# Substitutions in a nanobody directed at a DjlA domain protein

The target is a co-chaperone DjlA N-terminal domain-containing protein from Alphaproteobacteria.

Target sequence: MIVFDKLSLRQKTVLLALAKRMMIADSKVVIEEDALFGMLHAELGTNISTPTQDVFGEIDVSVFDDAHSQVVLILTLATMAFVDDNFHPNESSVLMKVTEQVNFSASDIAAVMDLAERQGRLIKDTESLFTRMSTR

Starting nanobody: QVQLVESGGGLVQAGGSLRLSCAASGSTFSRLAMGWYRQAPGKERELVAAILPSGRLIYYADSVKGRFTISRDNAKNTVYLQMNSLKPEDTAVYYCAANNFKTLSFYWGQGTQVTVSS

Co-folded model of the target and the binder:
Amino acid sequence: MIVFDKLSLRQKTVLLALAKRMMIADSKVVIEEDALFGMLHAELGTNISTPTQDVFGEIDVSVFDDAHSQVVLILTLATMAFVDDNFHPNESSVLMKVTEQVNFSASDIAAVMDLAERQGRLIKDTESLFTRMSTR
Amino acid sequence: QVQLVESGGGLVQAGGSLRLSCAASGSTFSRLAMGWYRQAPGKERELVAAILPSGRLIYYADSVKGRFTISRDNAKNTVYLQMNSLKPEDTAVYYCAANNFKTLSFYWGQGTQVTVSS
Repeated sequence: MIVFDKLSLRQKTVLLALAKRMMIADSKVVIEEDALFGMLHAELGTNISTPTQDVFGEIDVSVFDDAHSQVVLILTLATMAFVDDNFHPNESSVLMKVTEQVNFSASDIAAVMDLAERQGRLIKDTESLFTRMSTR
Repeated sequence: QVQLVESGGGLVQAGGSLRLSCAASGSTFSRLAMGWYRQAPGKERELVAAILPSGRLIYYADSVKGRFTISRDNAKNTVYLQMNSLKPEDTAVYYCAANNFKTLSFYWGQGTQVTVSS
């Protein structure tokens, strides 16, 4: 599981806003990422909110200014993208923009993306199991 | 790489109406969320209204609800702000803004002045 404890209040707020934008930009069918978003919100704190006006405005990703917060950002967004069948992470320009702004090597980015893919598959497989059991 | 050009601003009497237009070029307009900001003298720029690429509404500021309507025409690459029942406190420079949620790219127009006289 991704650990959010070291994020600042500002980093948590921006992370939640970015996650919400990815969901809104998809504009497609409801999928299990709602459960992941709910868990993300709960882990960040129920008092963290993203007012609707903050969903539209310019976001300053430079607030993620240390290696830990940058990994958390990329891993969280990439995991959500892998759960969402409407995105492919290598085609997500949000992830491309974020990865361009960190000083990670290509091999480090690949490692984070591989971990995100495995986490996304675990989440999808778990939801598939629950779905299968509830239709028995 | 997105260019935004506003038009339709001007001087209008209180209670009057104006329609702002913002023409977009350079990128695929149908993928952009669009919004209108305004900035009155001595105040911070504030979001007035915003609309998704689909035409679904995101936001209206409380001060403009029921009076302003945002809309878009994807065939003309244009977003509109219909401003009715204008008040002197609506006087501001109005800026068109575009946001590609997938690229984090955010674009500003140059602004158009709206002045509402009493």

All structures and outcomes here are computed predictions, not experimental measurements.

## p.Ala33Phe/p.Gly35Tyr/p.Phe106Tyr

The starting nanobody is the first template, the best design so far. Its Ala33 rests against target Phe56, Gly35 grazes that ring, and Phe106 covers target Phe56, Gly57 and Glu58. The predicted effect of enlarging all three is strongly unfavorable. No reliable pose emerges, possibly because two new CDR1 rings crowd Phe56.

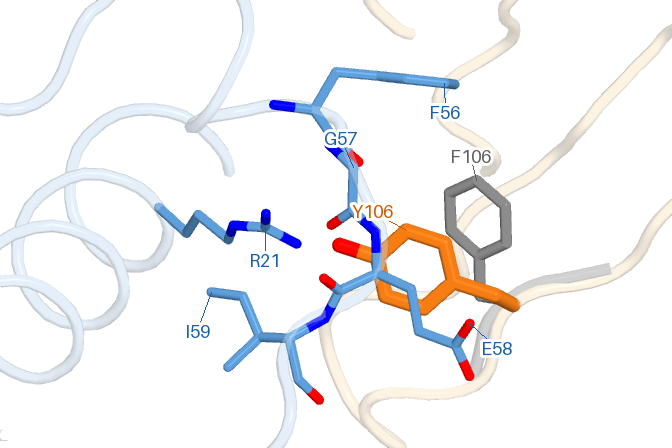
p.Phe106Tyr overlaid on the template's pose, with the old side chain gray, the new orange, and target Arg21 and Phe56 to Ile59 blue. Each close-up shows one of several predicted models, with close polar atoms joined by dashes; the text follows the consensus of the predictions, so the two can differ.

## p.Leu52Asn/p.Phe106Tyr

Here Phe106 gains a hydroxyl while CDR2 Leu52, which contacts target Ile24, becomes polar. Compared with the template, the pair is predicted to reduce affinity sharply. The binder cannot be placed confidently; lost hydrophobic packing may contribute.

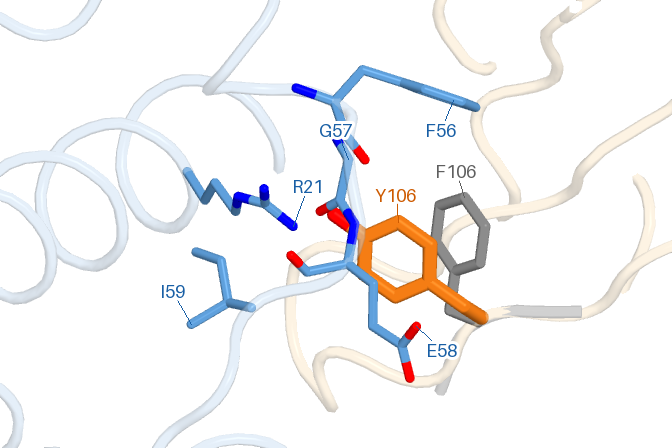
p.Phe106Tyr overlaid on the template's pose near target Phe56, Gly57 and Glu58.

## p.Met34Leu/p.Thr103Val/p.Phe106Lys

Two peripheral binder residues change alongside Phe106: Met34 grazes target Phe56, and Thr103 brushes target Ser93 and Lys97. In prediction, the variant looks like a much worse binder. Its placement is uncertain, perhaps because lysine replaces a flat packing surface with a flexible, charged chain.

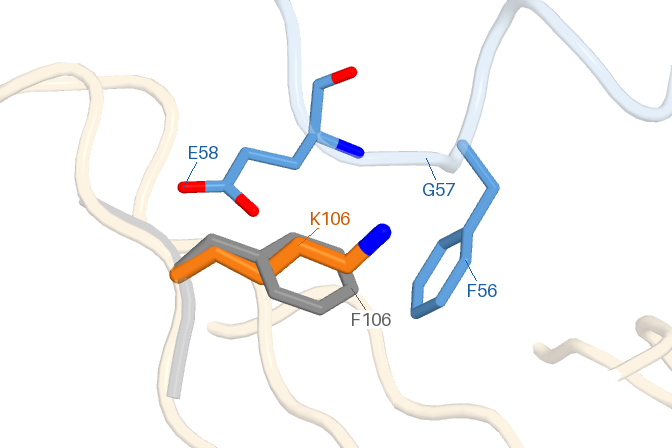
p.Phe106Lys overlaid on the template's pose beside target Phe56 to Glu58.

## p.Ile58Thr/p.Phe106Asn

Binder Ile58, in marginal contact with target Thr52 and Phe56, becomes smaller and polar, as does Phe106. The computed call is strongly unfavorable. With no dependable pose, loss of nonpolar surface is only a plausible cause.

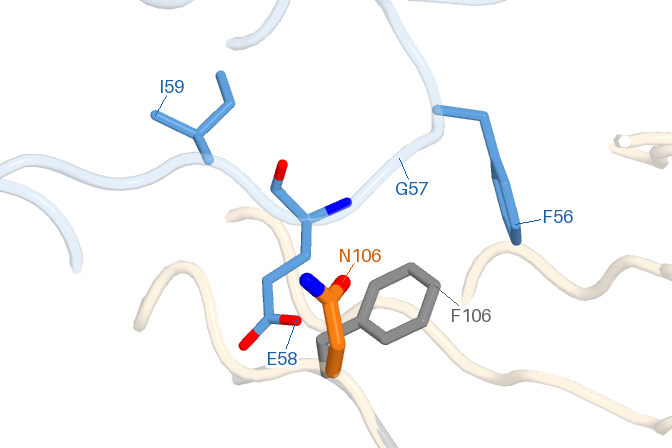
p.Phe106Asn overlaid on the template's pose beside target Phe56 to Ile59.

## p.Ile58Leu

The same CDR2 isoleucine, skimming target Thr52 and Phe56, now becomes its isomer. This substitution is predicted to enhance affinity and enters the template. Leu58 settles against both residues, although binder Phe101 loses target Ala25. Moving the branch point outward probably improves the fit.

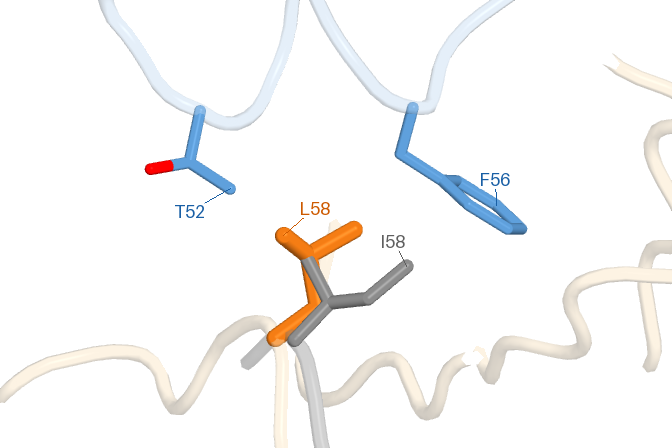
p.Ile58Leu beside target Thr52 and Phe56.

## p.Met34Lys/p.Phe101Tyr/p.Leu104Pro

Binder Met34 grazes target Phe56; in CDR3, Phe101 contacts target Arg21, Ile24 and Phe56, and Leu104 meets target Val94 and Lys97. The modelled variant looks like a far weaker binder. No credible pose results; lysine might disturb the nanobody's core, or proline might distort the loop.

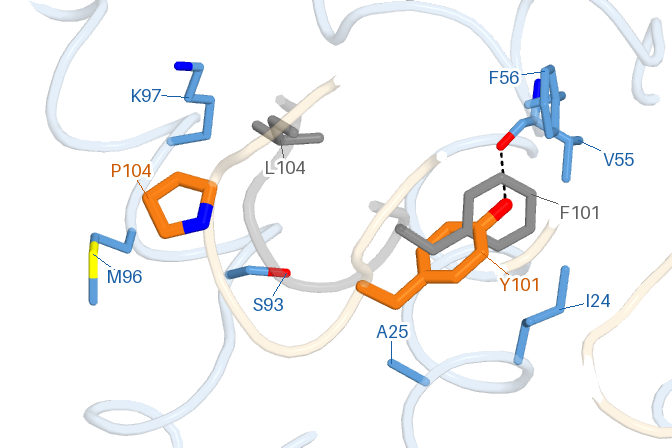
p.Phe101Tyr/p.Leu104Pro near target Ile24, Phe56, Ser93 and Lys97.

## p.Phe101Trp

This trial enlarges only the binder ring facing target Arg21, Ile24 and Phe56. The predicted effect is neutral, and the template stays. Trp101 keeps Arg21 and Ile24, but both it and binder Ala97 lose Phe56. A larger aromatic seems tolerated without benefit.

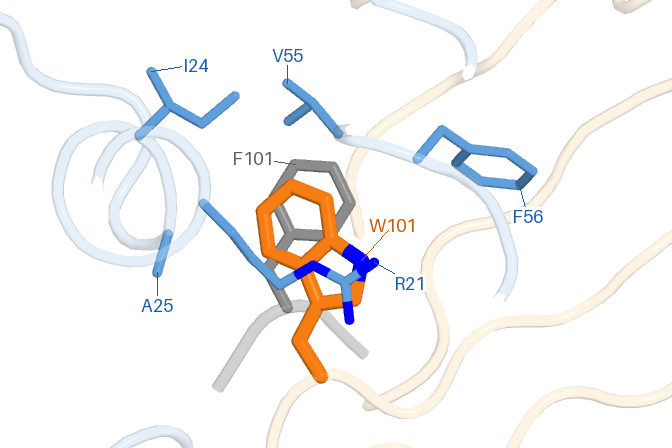
p.Phe101Trp among target Arg21, Ile24 and Phe56.

## p.Gly35Leu/p.Phe101Trp/p.Phe106Ile

Tryptophan returns with substitutions at binder Gly35 and Phe106, both neighbors of target Phe56. Relative to the template, predicted affinity drops steeply, and no pose is trustworthy. Since tryptophan alone is neutral, suspicion falls on crowding at 35 or the missing ring at 106.

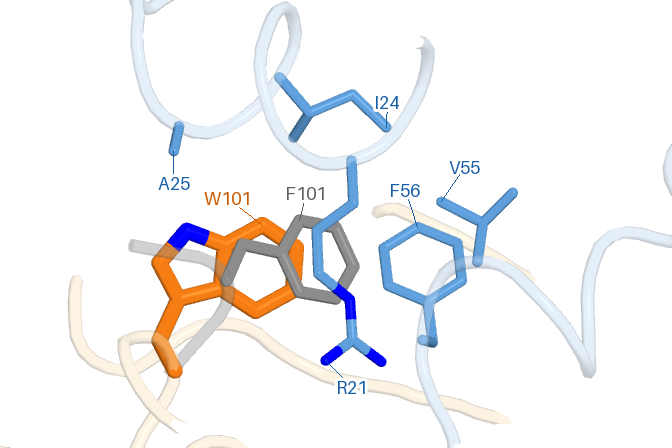
p.Phe101Trp with target Arg21, Ile24, Ala25, Val55 and Phe56.

## p.Lys102Arg/p.Leu104Ser

Binder Lys102 touches target Ala25 and shares a backbone hydrogen bond with target Val94, while Leu104 lies against Val94 and Lys97. The variant looks like a better binder in prediction and becomes the template. Arg102 forms a salt bridge with target Glu91, and Ser104 hydrogen bonds to target Arg21. Polar pairing may suit these charged surroundings, though neither substitution is tested alone.

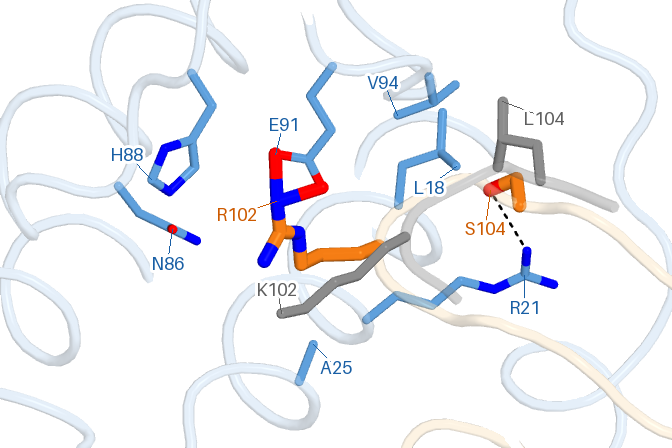
p.Lys102Arg/p.Leu104Ser near target Arg21, Ala25, Glu91 and Val94.

## p.Tyr59Phe

CDR2 Tyr59, lying against target Thr52 and Gln53, loses its hydroxyl. The computed call is unfavorable. Phe59 retains only Thr52, and binder Ser104 leaves target Arg21, joining Arg102 at target Ser93. The hydroxyl may help seat the binder in this template.

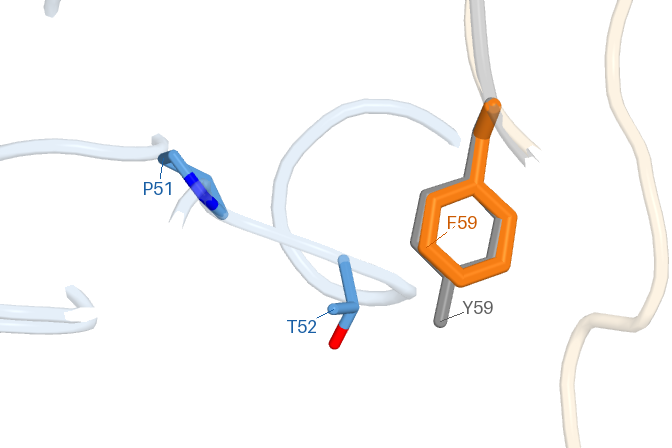
p.Tyr59Phe near target Pro51 and Thr52, with the old binder overlaid on the new pose.

## p.Tyr59Phe/p.Phe101Leu

The same hydroxyl is removed together with the ring of binder Phe101, which now contacts target Arg21, Ile24, Val55 and Phe56. The pair is predicted to reduce affinity. Phe59 keeps both its partners, but Leu101 reaches only Arg21 and Ile24, and binder Leu52 loses Ile24. Leucine may underfill the site.

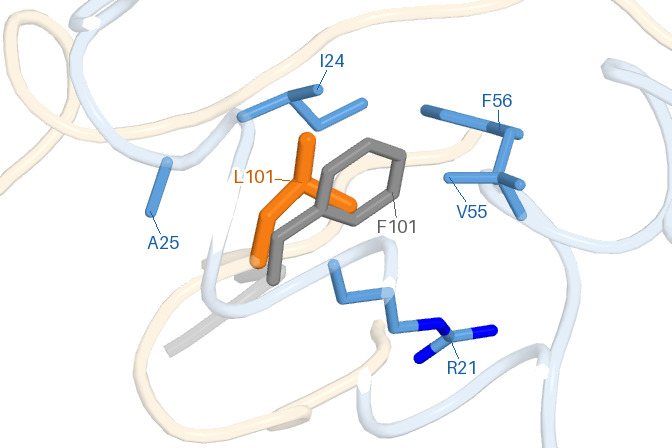
p.Phe101Leu among target Arg21, Ile24, Val55 and Phe56.

## p.Phe101Tyr/p.Ser105Thr/p.Phe106Val

Both CDR3 rings touching target Phe56 change, along with Ser105, which has no steady partner. As modelled, the variant looks like a worse binder. Tyr101 hydrogen bonds to the backbone of target Val55 and the loop gains bonds to target Ser93, but Val106 keeps only target Glu58 and Ser104 releases target Arg21. The new bonds apparently cannot offset these losses.

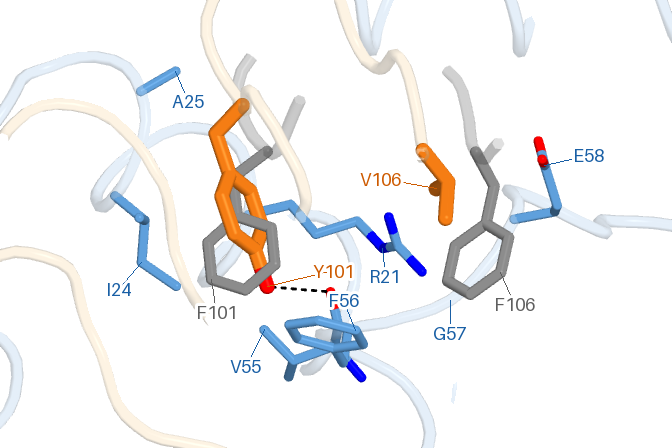
p.Phe101Tyr/p.Phe106Val near target Arg21 and Val55 to Glu58.

## p.Arg102Tyr

Binder Arg102 pairs with target Glu91. For its replacement by tyrosine, the prediction is unfavorable. Tyr102 bonds to target Ser93 through its backbone, while binder Phe101 loses target Phe56 and Ser104 loses target Arg21. Removing the salt bridge probably contributes.

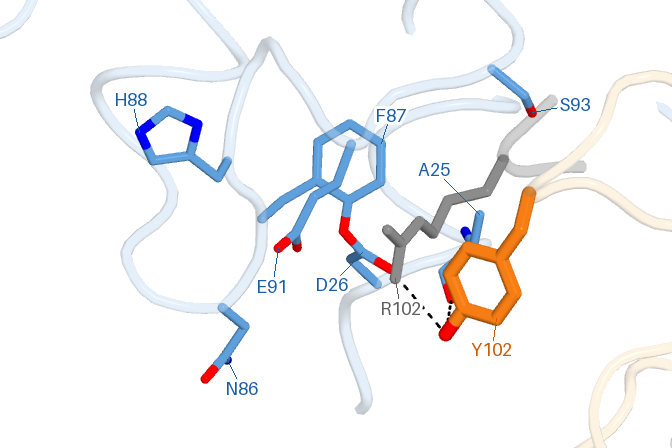
p.Arg102Tyr near target Ala25, Glu91 and Ser93.

## p.Asn99Met

CDR3 Asn99 rests on target Phe56 and hydrogen bonds to its backbone. Methionine is predicted to lower affinity relative to the template. It contacts target Arg21, Phe56 and Gly57 but lacks that bond. Although binder Tyr37 gains one to the same backbone, Leu52, Phe101 and Ser104 lose contacts, suggesting that a polar residue at 99 helps align the interface.

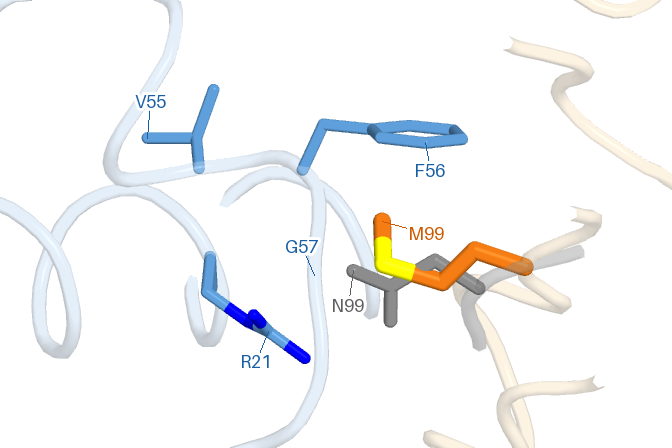
p.Asn99Met beside target Arg21, Phe56 and Gly57.

## p.Ala97Arg/p.Phe101Leu

Binder Ala97 and Phe101 both border target Phe56. The modelled variant looks like a much poorer binder and has no reliable pose. Leu101 is compatible with a pose in an earlier trial, so bulky, charged Arg97 is the likelier obstacle.

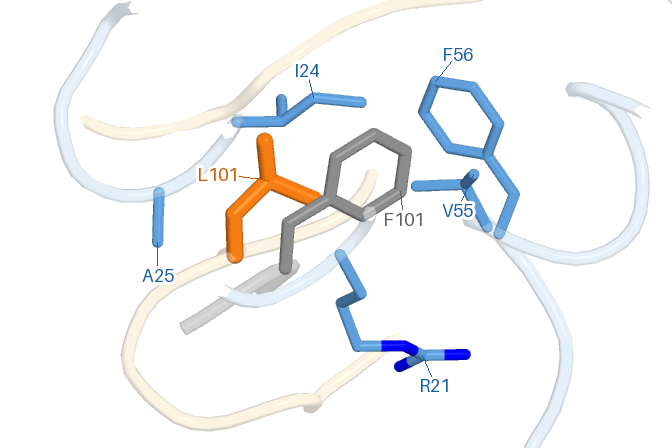
p.Phe101Leu near target Arg21, Ile24 and Phe56.

## p.Pro53Ser/p.Tyr59Phe/p.Asn99Asp

Binder Pro53 makes no lasting contact, Tyr59 meets target Thr52 and Gln53, and Asn99 holds the backbone of target Phe56. The computed call is favorable, and all three substitutions enter the template. Asp99 stays against Phe56, forms a salt bridge with target Arg21 and bonds to the backbone of target Gly57. Ser53 remains unengaged and Phe59 keeps its partners.

Elsewhere, binder Arg56 bonds to the backbone of target Val29, and Leu58 gains target Val55 and a backbone bond to Thr52. Leu58 and Phe101 release Phe56, and Ser104 releases Arg21. The new charge pair is an attractive explanation, but this trial does not isolate it.

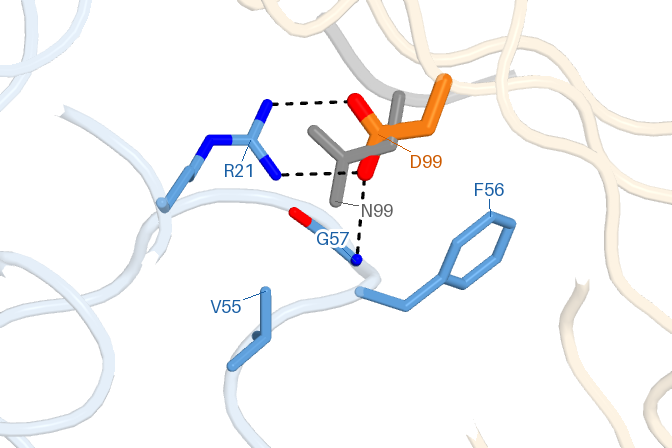
p.Asn99Asp beside target Arg21, Phe56 and Gly57.

## p.Asp99Asn/p.Ser104Leu/p.Phe106Tyr

In this template Asp99 pairs with target Arg21, Ser104 bonds to target Ser93 and touches Lys97, and Phe106 covers target Phe56 to Glu58. The combination is predicted to reduce affinity greatly. Asn99 exchanges the salt bridge for a hydrogen bond, Leu104 retains only Lys97, and Tyr106 preserves the ring's contacts. Weaker polar anchoring is a likely cause, though the added hydroxyl could also cost.

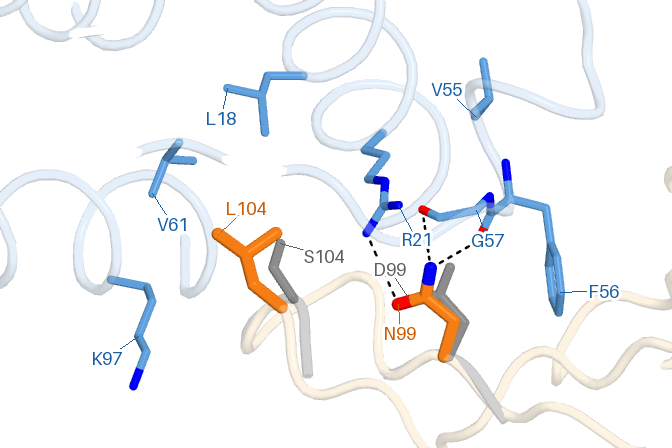
p.Asp99Asn/p.Ser104Leu near target Arg21, Phe56 and Lys97, with the old binder overlaid on the new pose.

## p.Phe101Gln

Binder Phe101 lies against target Arg21, Ile24, Ala25 and Val55, and its backbone bonds to target Ser93. In prediction, the glutamine variant looks like a worse binder. Gln101 keeps its packing only with Ile24 and bonds to the Val55 backbone, probably a poor exchange for a broad nonpolar face.

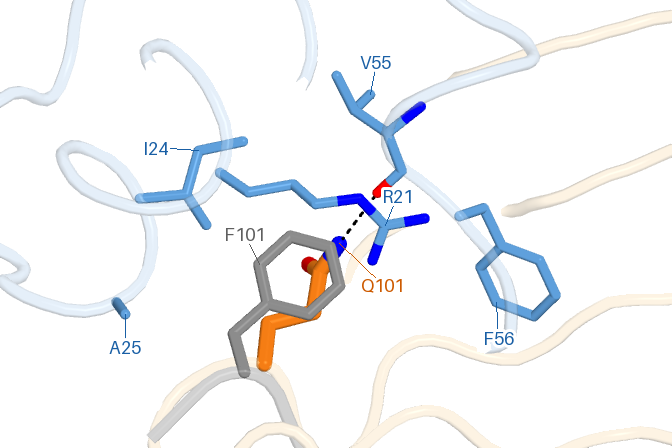
p.Phe101Gln among target Arg21, Ile24, Ala25 and Val55.

## The resulting design

The best design carries p.Pro53Ser/p.Ile58Leu/p.Tyr59Phe/p.Asn99Asp/p.Lys102Arg/p.Leu104Ser. It is predicted to bind far better than the starting nanobody, with moderate confidence in its interface.

Final sequence: QVQLVESGGGLVQAGGSLRLSCAASGSTFSRLAMGWYRQAPGKERELVAAILSSGRLLFYADSVKGRFTISRDNAKNTVYLQMNSLKPEDTAVYYCAADNFRTSSFYWGQGTQVTVSS

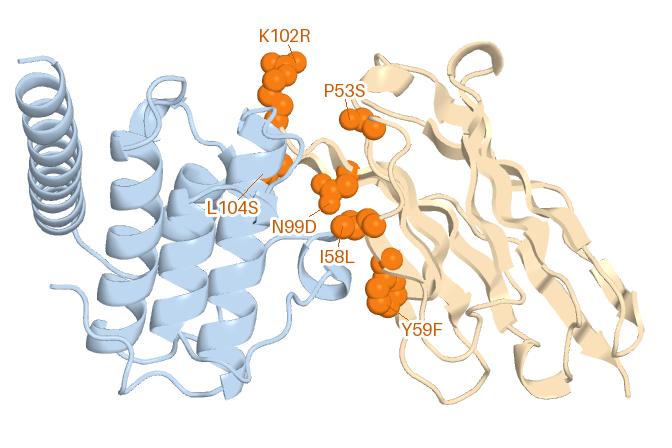
The final complex, with the target pale blue, the binder pale orange and substituted side chains as orange spheres.

The predictions favor a binder that surrounds target Phe56 with Ala33, Tyr37, Leu47, Ala50, Ala97, Asp99 and Phe106. They also favor leucine at binder position 58, against target Thr52 and Val55, and phenylalanine or tryptophan at 101, against target Arg21 and Ile24. Around this packing they prefer polar binder residues: Asp99 opposite target Arg21, and Arg102 and Ser104, which finish bonded to target Ser93. These three gain only in combination, and Phe59, accepted in company, is unfavorable alone.

The predictions discourage methionine at binder position 99, glutamine at 101 and tyrosine at 102. Every variant that adds bulk at 33, 35 or 97, or replaces Phe106, also fares worse, although each carries other substitutions.